Designing a minibinder for a sheet edge of a bacterial hemolysin

An exposed sheet edge poses a mixed chemical problem: its backbone needs hydrogen-bond partners, while the side chains around it range from oily to charged. The target here presented such an edge. It was a 4-hydroxyphenylpyruvate dioxygenase-related hemolysin from Pseudomonadota, or possibly one domain of it. Nothing was measured: every structure was predicted, and every judgment of binding was inferred from those models.

Target sequence: MHDYHGEGIQHVALSTENIYHTVHALRKNGVSFLDVPDTYYEMIAERIPWHQEPLNQLQAEKILIDGEKTPESGLLLQIFTENIFGPVFFEIIQRRGNQGFGEGNFQALFEAIERDQIKRGTLKETS

Starting binder sequence: DREFIEAYVQIGLDIAQFLVDLLNRNGPDEYGYYYGPSNFEVVITARHPGRTYHFHISPRERTYSYEDEDGYYEYPLN

A model of the two together, with the target as the first chain:
């Protein structure tokens, strides 16, 4: 990935009224999205115990969910593409009250990838 | 100065229209509706000489806004 200290577009987000349908339709039209390990979805109940999203649909479409441990902040649903605009970060989002940018998902994804690697024996558990 | 802002706003509108066209390619969705630009809002983060800009384009509200280091600005679309 090149350094983006230069000119031009760095990131594009599109907000939709139904992320499950939009992402499904985009996949049918050949758009590829970031894969998400199953361990991410196993961790959601601990991270955001109050959410009422259909977990099986989140997981099937690989949609990420962000929010705080209490419901005041609301939810953000988001997913990142791999192939629409080359090196430009492109995402589809739907806000259910949350006004953030998915900052919690960066840490959650990192932790989920680590747990997945431990489960598959590619990374030794350190304590 | 405003020429580059209007250019990024137009890029946002073009992106929304591209997605609308892609999603409608095979007719209406499962609910019997075609998508329109008003189904999407576009946020663009871009660098323009020494500054980072965050554009928000809302076809539904008929507005755009941007935020830079000096403040927040909102205008109608034309």
């Amino acid at each position: 990935m090149h350094d983006y200290h230069g000119e031009g577009i760095q990131h594009v987000a599109l907000s939709t009224e139904n992320i499950y349908h939009t992402v499904h339709a985009l996949r049918k039209n050949g758009v590829s999205f970031l894969d998400v390990p199953d361990t991410y979805y196993e961790m959601i109940a601990e991270r955001i115990p109050w959410h009422q999203e259909p977990l099986n649909q989140l997981q099937a479409e690989k949609i990420l969910i962000d929010g705080e441990k209490t419901p005041e902040s609301g939810l953000l649903l988001q997913i990142f593409t791999e192939n629409i605009f080359g090196p430009v970060f492109f995402e589809i989002i739907q806000r259910r009250g949350n006004q953030g940018f998915g900052e919690g998902n960066f840490q959650a994804l990192f932790e989920a990838i680590e747990r997945d690697q431990i489960k598959r024996g590619t990374l030794k558990e350190t304590s | 100065d405003r020429e580059f802002i209007e250019a990024y706003v137009q890029i946002g509108l073009d992106i929304a229209q591209f997605l609308v066209d892609l999603l409608n390619r095979n007719g209406p969705d499962e609910y019997g509706y075609y998508y329109g630009p008003s189904n999407f809002e576009v946020v663009i983060t871009a660098r323009h000489p020494g500054r980072t800009y965050h554009f928000h384009i809302s076809p539904r509200e008929r507005t755009y806004s941007y935020e830079d280091e000096d403040g927040y600005y909102e205008y109608p679309l034309n």

The 78-residue binder paired its first strand, from Glu41 to Arg47, with the target's backbone between Gly8 and Ser15. Its first helix lay across target Ile9, Val12, Leu14 and Phe90 and reached the target helix bearing Ala25, Leu26 and Asn29. All mutations below were in the binder. Each candidate was made from and compared with the current lead, initially the starting design.

1. The candidate carrying p.Glu30Arg and p.Glu41Lys came out behind the starting design in the prediction and was dropped. Binder loop position 30 had no steady target contact before or after. Strand position 41 kept its backbone hydrogen bond with target Ser15, and binder Thr45 gained packing against target His11. The contacts did not explain the setback, although replacing two acids with bases may have been electrostatically unfavorable.

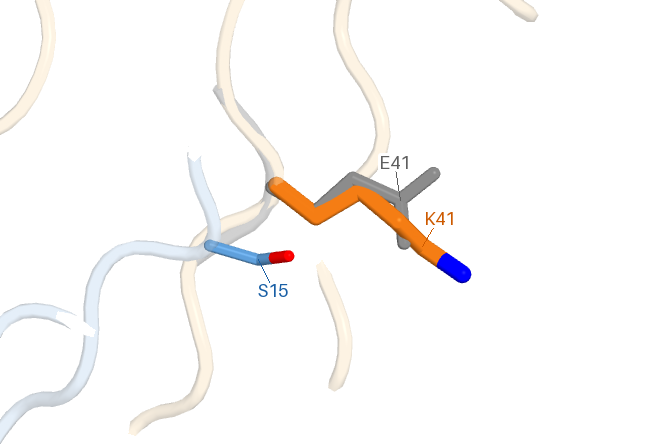
Binder p.Glu41Lys beside target Ser15, with the old side chain in gray, the new one in orange and the target in blue. The close-ups each come from a single predicted structure, whose polar contacts are dashed; only those that persist from model to model count as bonds in the text.

2. With p.Leu23Val and p.Val43Glu, the design came out ahead in the prediction and became the current lead. Binder Glu43 preserved the backbone pairing with target Ala13 and added a salt bridge to target Arg95, which valine could not form. On the binder helix, Val23 stayed against target Leu26, left Ala25 and made a backbone hydrogen bond to Asn29, while binder Leu19 gained target Leu26 and Ile92. The charge pair was a plausible source of the gain, but neither mutation was tested alone.

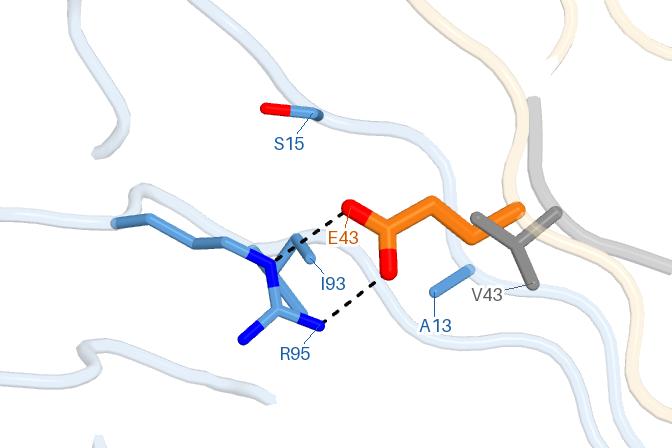
Binder p.Val43Glu with target Ala13, Ser15, Ile93 and Arg95.

3. Combining p.Arg25Pro with p.Asn39Gln put the candidate far behind the current lead. Binder Arg25 had rested against target Asn29 and hydrogen-bonded to its backbone, and proline did neither. Binder Gln39 settled against target Glu17 from its loop, but helix residues Ile15, Leu19 and Val23 of the binder all lost contacts. Proline lacks a backbone amide hydrogen and may have distorted the end of that helix.

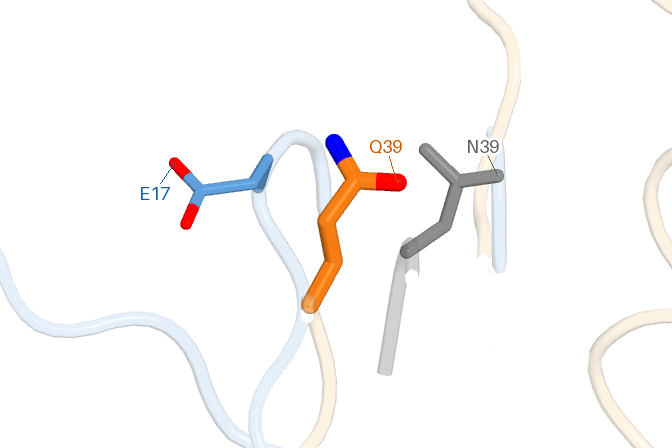
Binder p.Asn39Gln beside target Glu17.

4. The pair p.Leu19Phe and p.Val23Leu moved ahead in the prediction, and both were carried forward. Binder Phe19 retained target Leu14 and Leu26 and exchanged Ile92 for Phe90, suggesting that an aromatic ring suited this hydrophobic patch. The restored binder Leu23 regained target Ala25 and gave up the backbone hydrogen bond to Asn29. Elsewhere, binder Glu30 formed a salt bridge with target Lys28, and binder Phe40 met target Leu14. Fuller packing probably helped, though the two helix mutations could not be separated.

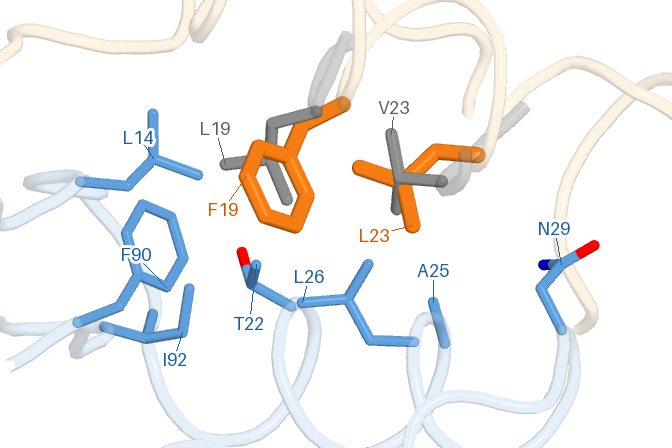
Binder p.Leu19Phe and p.Val23Leu among target residues including Leu14, Ala25, Leu26, Asn29 and Phe90.

5. A candidate with p.Tyr31His and p.Thr45Phe fell behind, leaving the lead unchanged. Binder Tyr31 had lain against target His21 and His24, whereas histidine found no lasting partner, and neighboring binder Glu30 lost its bonds to target His24 and Lys28. Binder Phe45 kept the strand pairing and added packing with target His11 and Phe101. Either the loosened loop or the extra bulk on the strand could have been responsible.

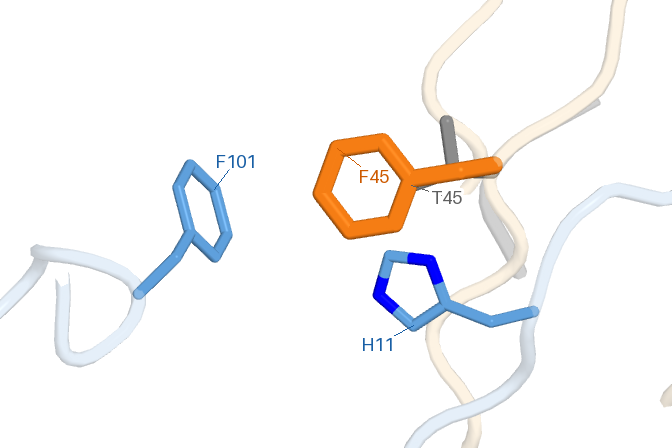
Binder p.Thr45Phe with target His11 and Phe101.

6. The prediction placed p.Glu43Asn with p.Ile44Tyr far behind the current lead. Neutral Asn43 of the binder kept its backbone bond to target Ala13 but lost the salt bridge to Arg95. Binder Tyr44 touched target Ile9 and Val12, as isoleucine had, yet binder Arg47 and His54 lost their packing with target Gln10 and Phe101, respectively. A large phenol in a nonpolar spot may have shifted the strand and compounded the loss of charge.

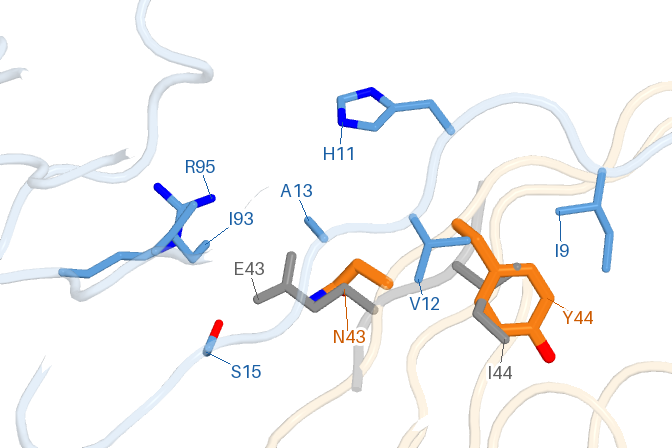
Binder p.Glu43Asn and p.Ile44Tyr with target residues including Ile9, Val12, Ala13 and Arg95.

7. Together, p.Asn26Gln, p.Glu43Ala and p.Thr45Ser came out behind and were not kept. Binder loop position 26 gave up only a glancing contact with target Asn29, and both strand positions retained their backbone bonds. Alanine, however, could not pair with target Arg95, and binder Glu30 again let go of target His24 and Lys28. The missing salt bridges plausibly outweighed new helix packing against target Ile84 and Phe85.

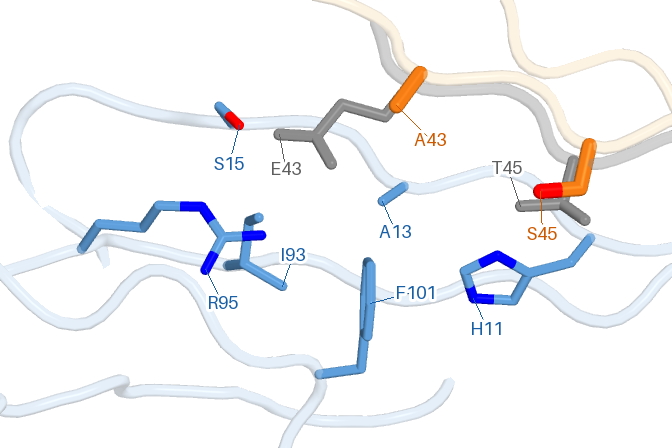
Binder p.Glu43Ala and p.Thr45Ser with target residues including His11, Ala13, Arg95 and Phe101.

8. Pairing p.Asn26Ser with p.Tyr31His left the prediction about level, and the current lead stood. Binder Ser26 hydrogen-bonded to target Asn29, which asparagine had only grazed. Binder positions 30 and 31 lost the same contacts as in candidate 5. Either the new bond compensated, or those losses cost little and binder Phe45 had been the greater liability in that earlier candidate.

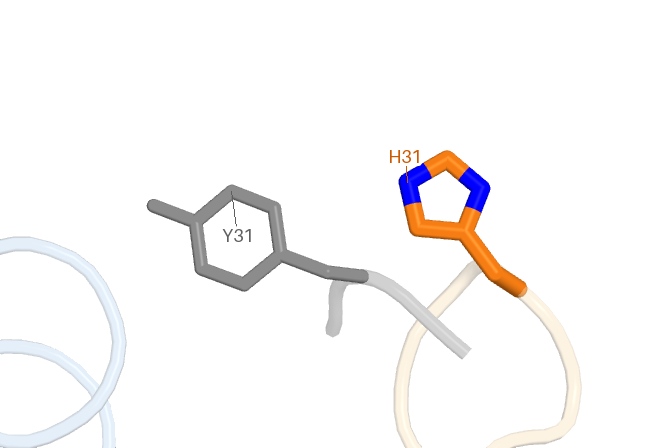
Binder p.Tyr31His, with the old binder overlaid on the new pose and no target residue near enough to draw.

9. The candidate bearing p.Leu22Phe, p.Glu30Asp and p.Glu43Gln finished behind the current lead. On the binder helix, Phe22 reached target Leu26 and Val31 as well as Asn29, and binder Asp30 maintained the bonds to target His24 and Lys28. Binder Gln43, close to glutamate in size but uncharged, lost the salt bridge to target Arg95. Every neutral replacement of Glu43 had now accompanied a setback, which pointed to charge, although other mutations were always present.

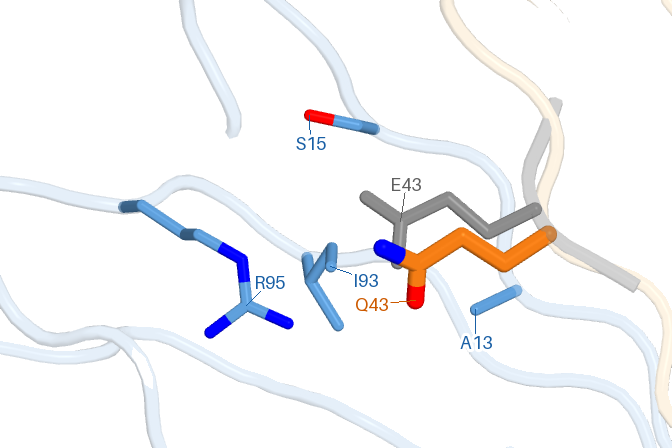
Binder p.Glu43Gln with target Ala13, Ser15, Ile93 and Arg95.

10. With p.Asp1Leu, p.Phe40Asn and p.Pro49Ile, the design dropped far behind in the prediction and was set aside. Binder Phe40 had reached from a loop onto target Leu14, Thr16 and Thr22, whereas asparagine merely brushed Leu14. Binder Ile11 and Ile44 also came away from target Ile9. Binder position 1 remained unengaged, and its Ile49 gained a backbone hydrogen bond to target Glu7. Losing the ring's nonpolar cover seemed the likeliest cost.

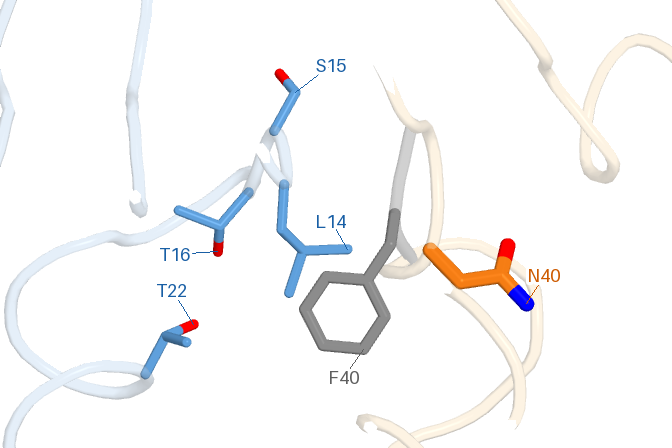
Binder p.Phe40Asn with target Leu14, Ser15, Thr16 and Thr22.

11. The combination of p.Leu22Thr and p.Pro49Met came out roughly even with the current lead and was not adopted. Binder Leu22 had pressed against target Asn29, while threonine only skimmed target Leu26, Asn29 and Val31. Binder Met49 and His48 gained hydrogen bonds to target Glu7, as did binder Asn26 to target Asn29. These polar contacts may have offset the thinner packing, or both changes may have mattered little.

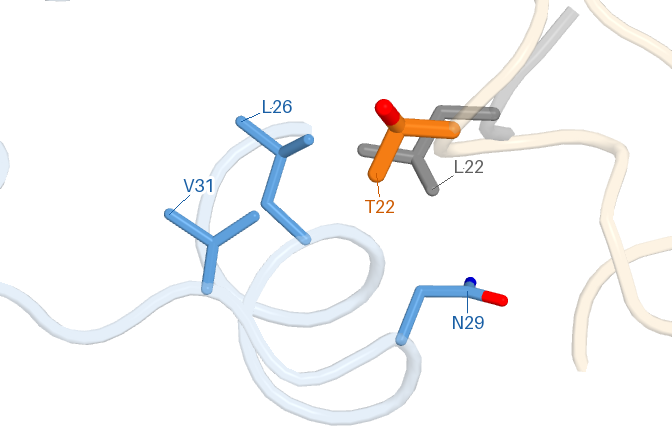
Binder p.Leu22Thr with target Leu26, Asn29 and Val31.

12. Introducing p.Tyr8Ile, p.Ala16Ile and p.Tyr31Asp brought the candidate out ahead in the prediction, making it the current lead. The helix contacts changed little: binder Ile8 still lay against target Ile9, and binder Ile16 hardly reached target Leu14. In the loop, binder Asp31 traded ring packing for a hydrogen bond to target His21, which binder Asp29 and Tyr35 now also bonded. Carboxylates make good partners for histidine, so this network may have helped, but the isoleucines could also have contributed.

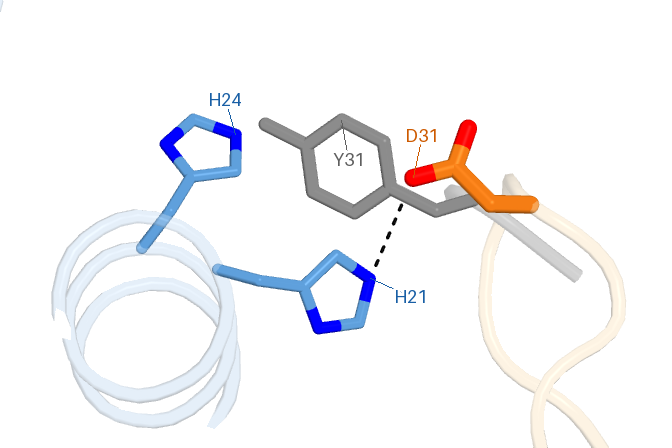
Binder p.Tyr31Asp with target His21 and His24.

13. A candidate combining p.Asp1Leu and p.Glu30Asp trailed the new lead and was discarded. Binder position 1 again had no steady target contact. Binder Asp30, one methylene shorter than glutamate, lost the salt bridge to target Lys28. Aspartate had made that bridge in candidate 9, so any shortfall in reach probably depended on the surrounding loop, and an effect of the terminal leucine could not be excluded.

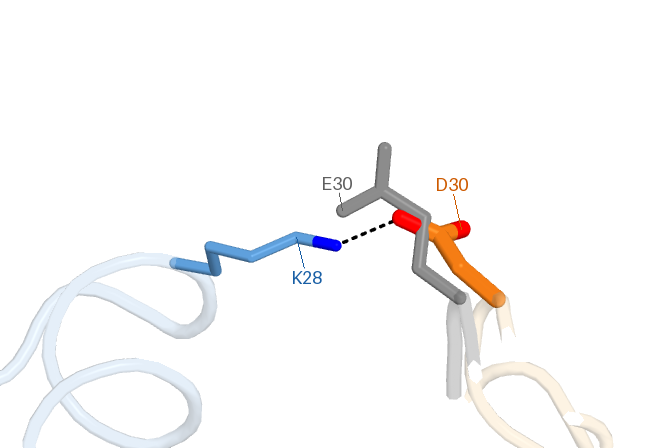
Binder p.Glu30Asp beside target Lys28.

14. The prediction put p.Ile15Leu, p.Thr45His and p.Arg60Asn, taken together, behind the current lead. Binder helix position 15 left target Val12 and Phe90 for Phe85, suggesting that side-chain branching determined where it sat. Binder Asn60 lost the packing and salt bridge that arginine had made with target Glu17. Binder His45 kept the backbone pairing and reached target Phe101, apparently without making up for those losses.

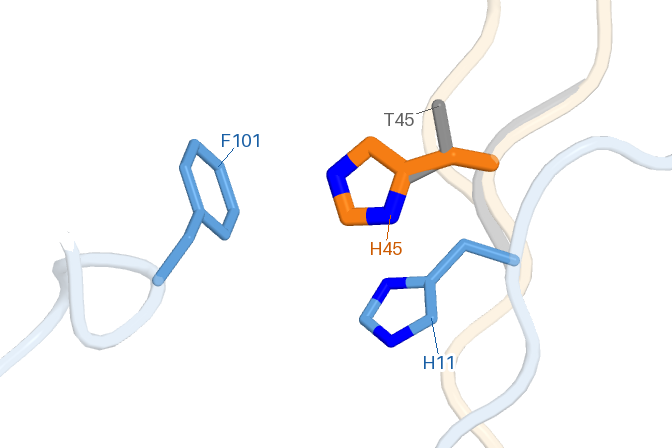
Binder p.Thr45His with target His11 and Phe101.

15. Carrying p.Phe19Tyr and p.Phe40Asp, the candidate came out far behind, and the lead was retained. Binder Tyr19 held target Leu14 and Leu26 but lost Phe85 and Phe90. Binder Asp40 made only faint contact with target Leu14, Ser15 and Thr16 in place of the ring's packing. Both mutations brought polar groups to a largely nonpolar surface, where shedding water was probably costly. The result echoed candidate 10 without isolating position 40.

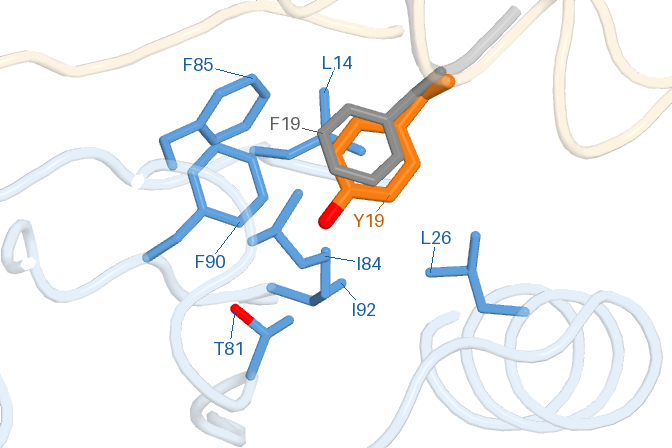
Binder p.Phe19Tyr among target residues including Leu14, Leu26, Phe85 and Phe90.

16. The helix mutations p.Ile11Tyr and p.Leu22Ala left the design behind the current lead in the prediction. Binder Tyr11 still met target Ile9, while binder Ala22 scarcely reached target Leu26 and Asn29. Threonine had thinned the same packing in candidate 11 without a setback, so suspicion fell partly on the bulkier, more polar tyrosine. The contacts did not settle the matter.

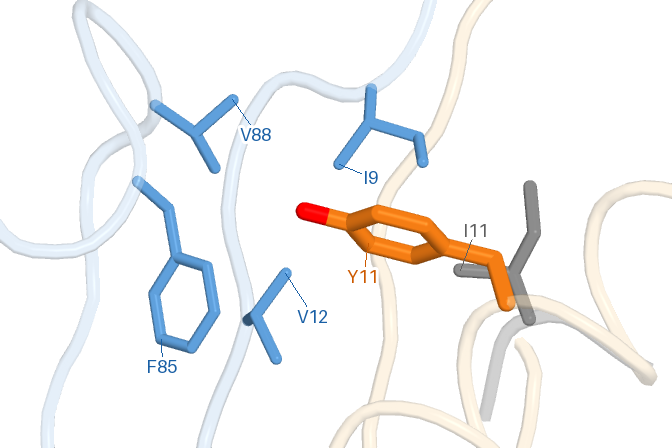
Binder p.Ile11Tyr with target Ile9, Val12, Phe85 and Val88.

Candidate 12 was the best of the series, far ahead of the start in the prediction and with a confidently modelled interface. Its net mutations were p.Tyr8Ile, p.Ala16Ile, p.Leu19Phe, p.Tyr31Asp and p.Val43Glu.

Final binder sequence: DREFIEAIVQIGLDIIQFFVDLLNRNGPDEDGYYYGPSNFEVEITARHPGRTYHFHISPRERTYSYEDEDGYYEYPLN

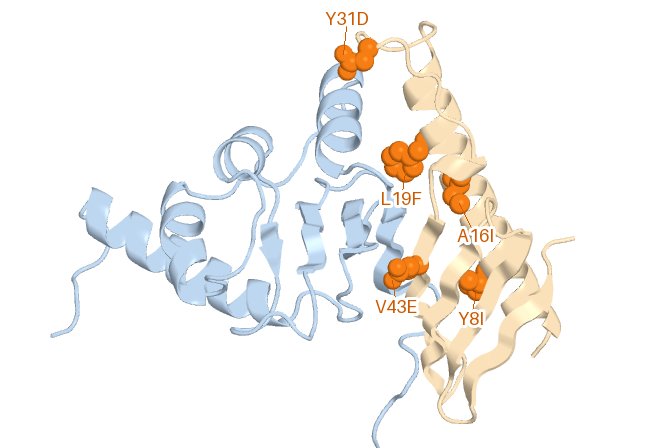
The final complex, with the target in pale blue, the binder in pale orange and side chains that differ from the start as orange spheres.

The predictions favored a binder that paired with the target's sheet edge through the backbone of positions 41, 43, 45 and 47 and covered the adjacent surface with nonpolar side chains. In the best design, binder isoleucines 8, 11, 15 and 44 covered target Ile9 and Val12. Binder Phe19 sat among target Leu14, Leu26, Phe85 and Phe90, binder Leu23 met target Ala25 and Leu26, and binder Phe40 lay over target Leu14, Thr16 and Thr22.

Around that core, they favored complementary polar groups: binder Glu43 for target Arg95, binder Glu30 for target Lys28, binder Arg60 for target Glu17, and hydrogen-bonding partners such as binder Asp31 for target His21. Because mutations always came in groups, the best-supported cautions were the recurring ones: avoid a small polar residue at binder position 40 or a neutral one at 43. More tentatively, the predictions favored keeping binder Thr45 and avoiding proline at 25 or tyrosine at 11, 19 and 44.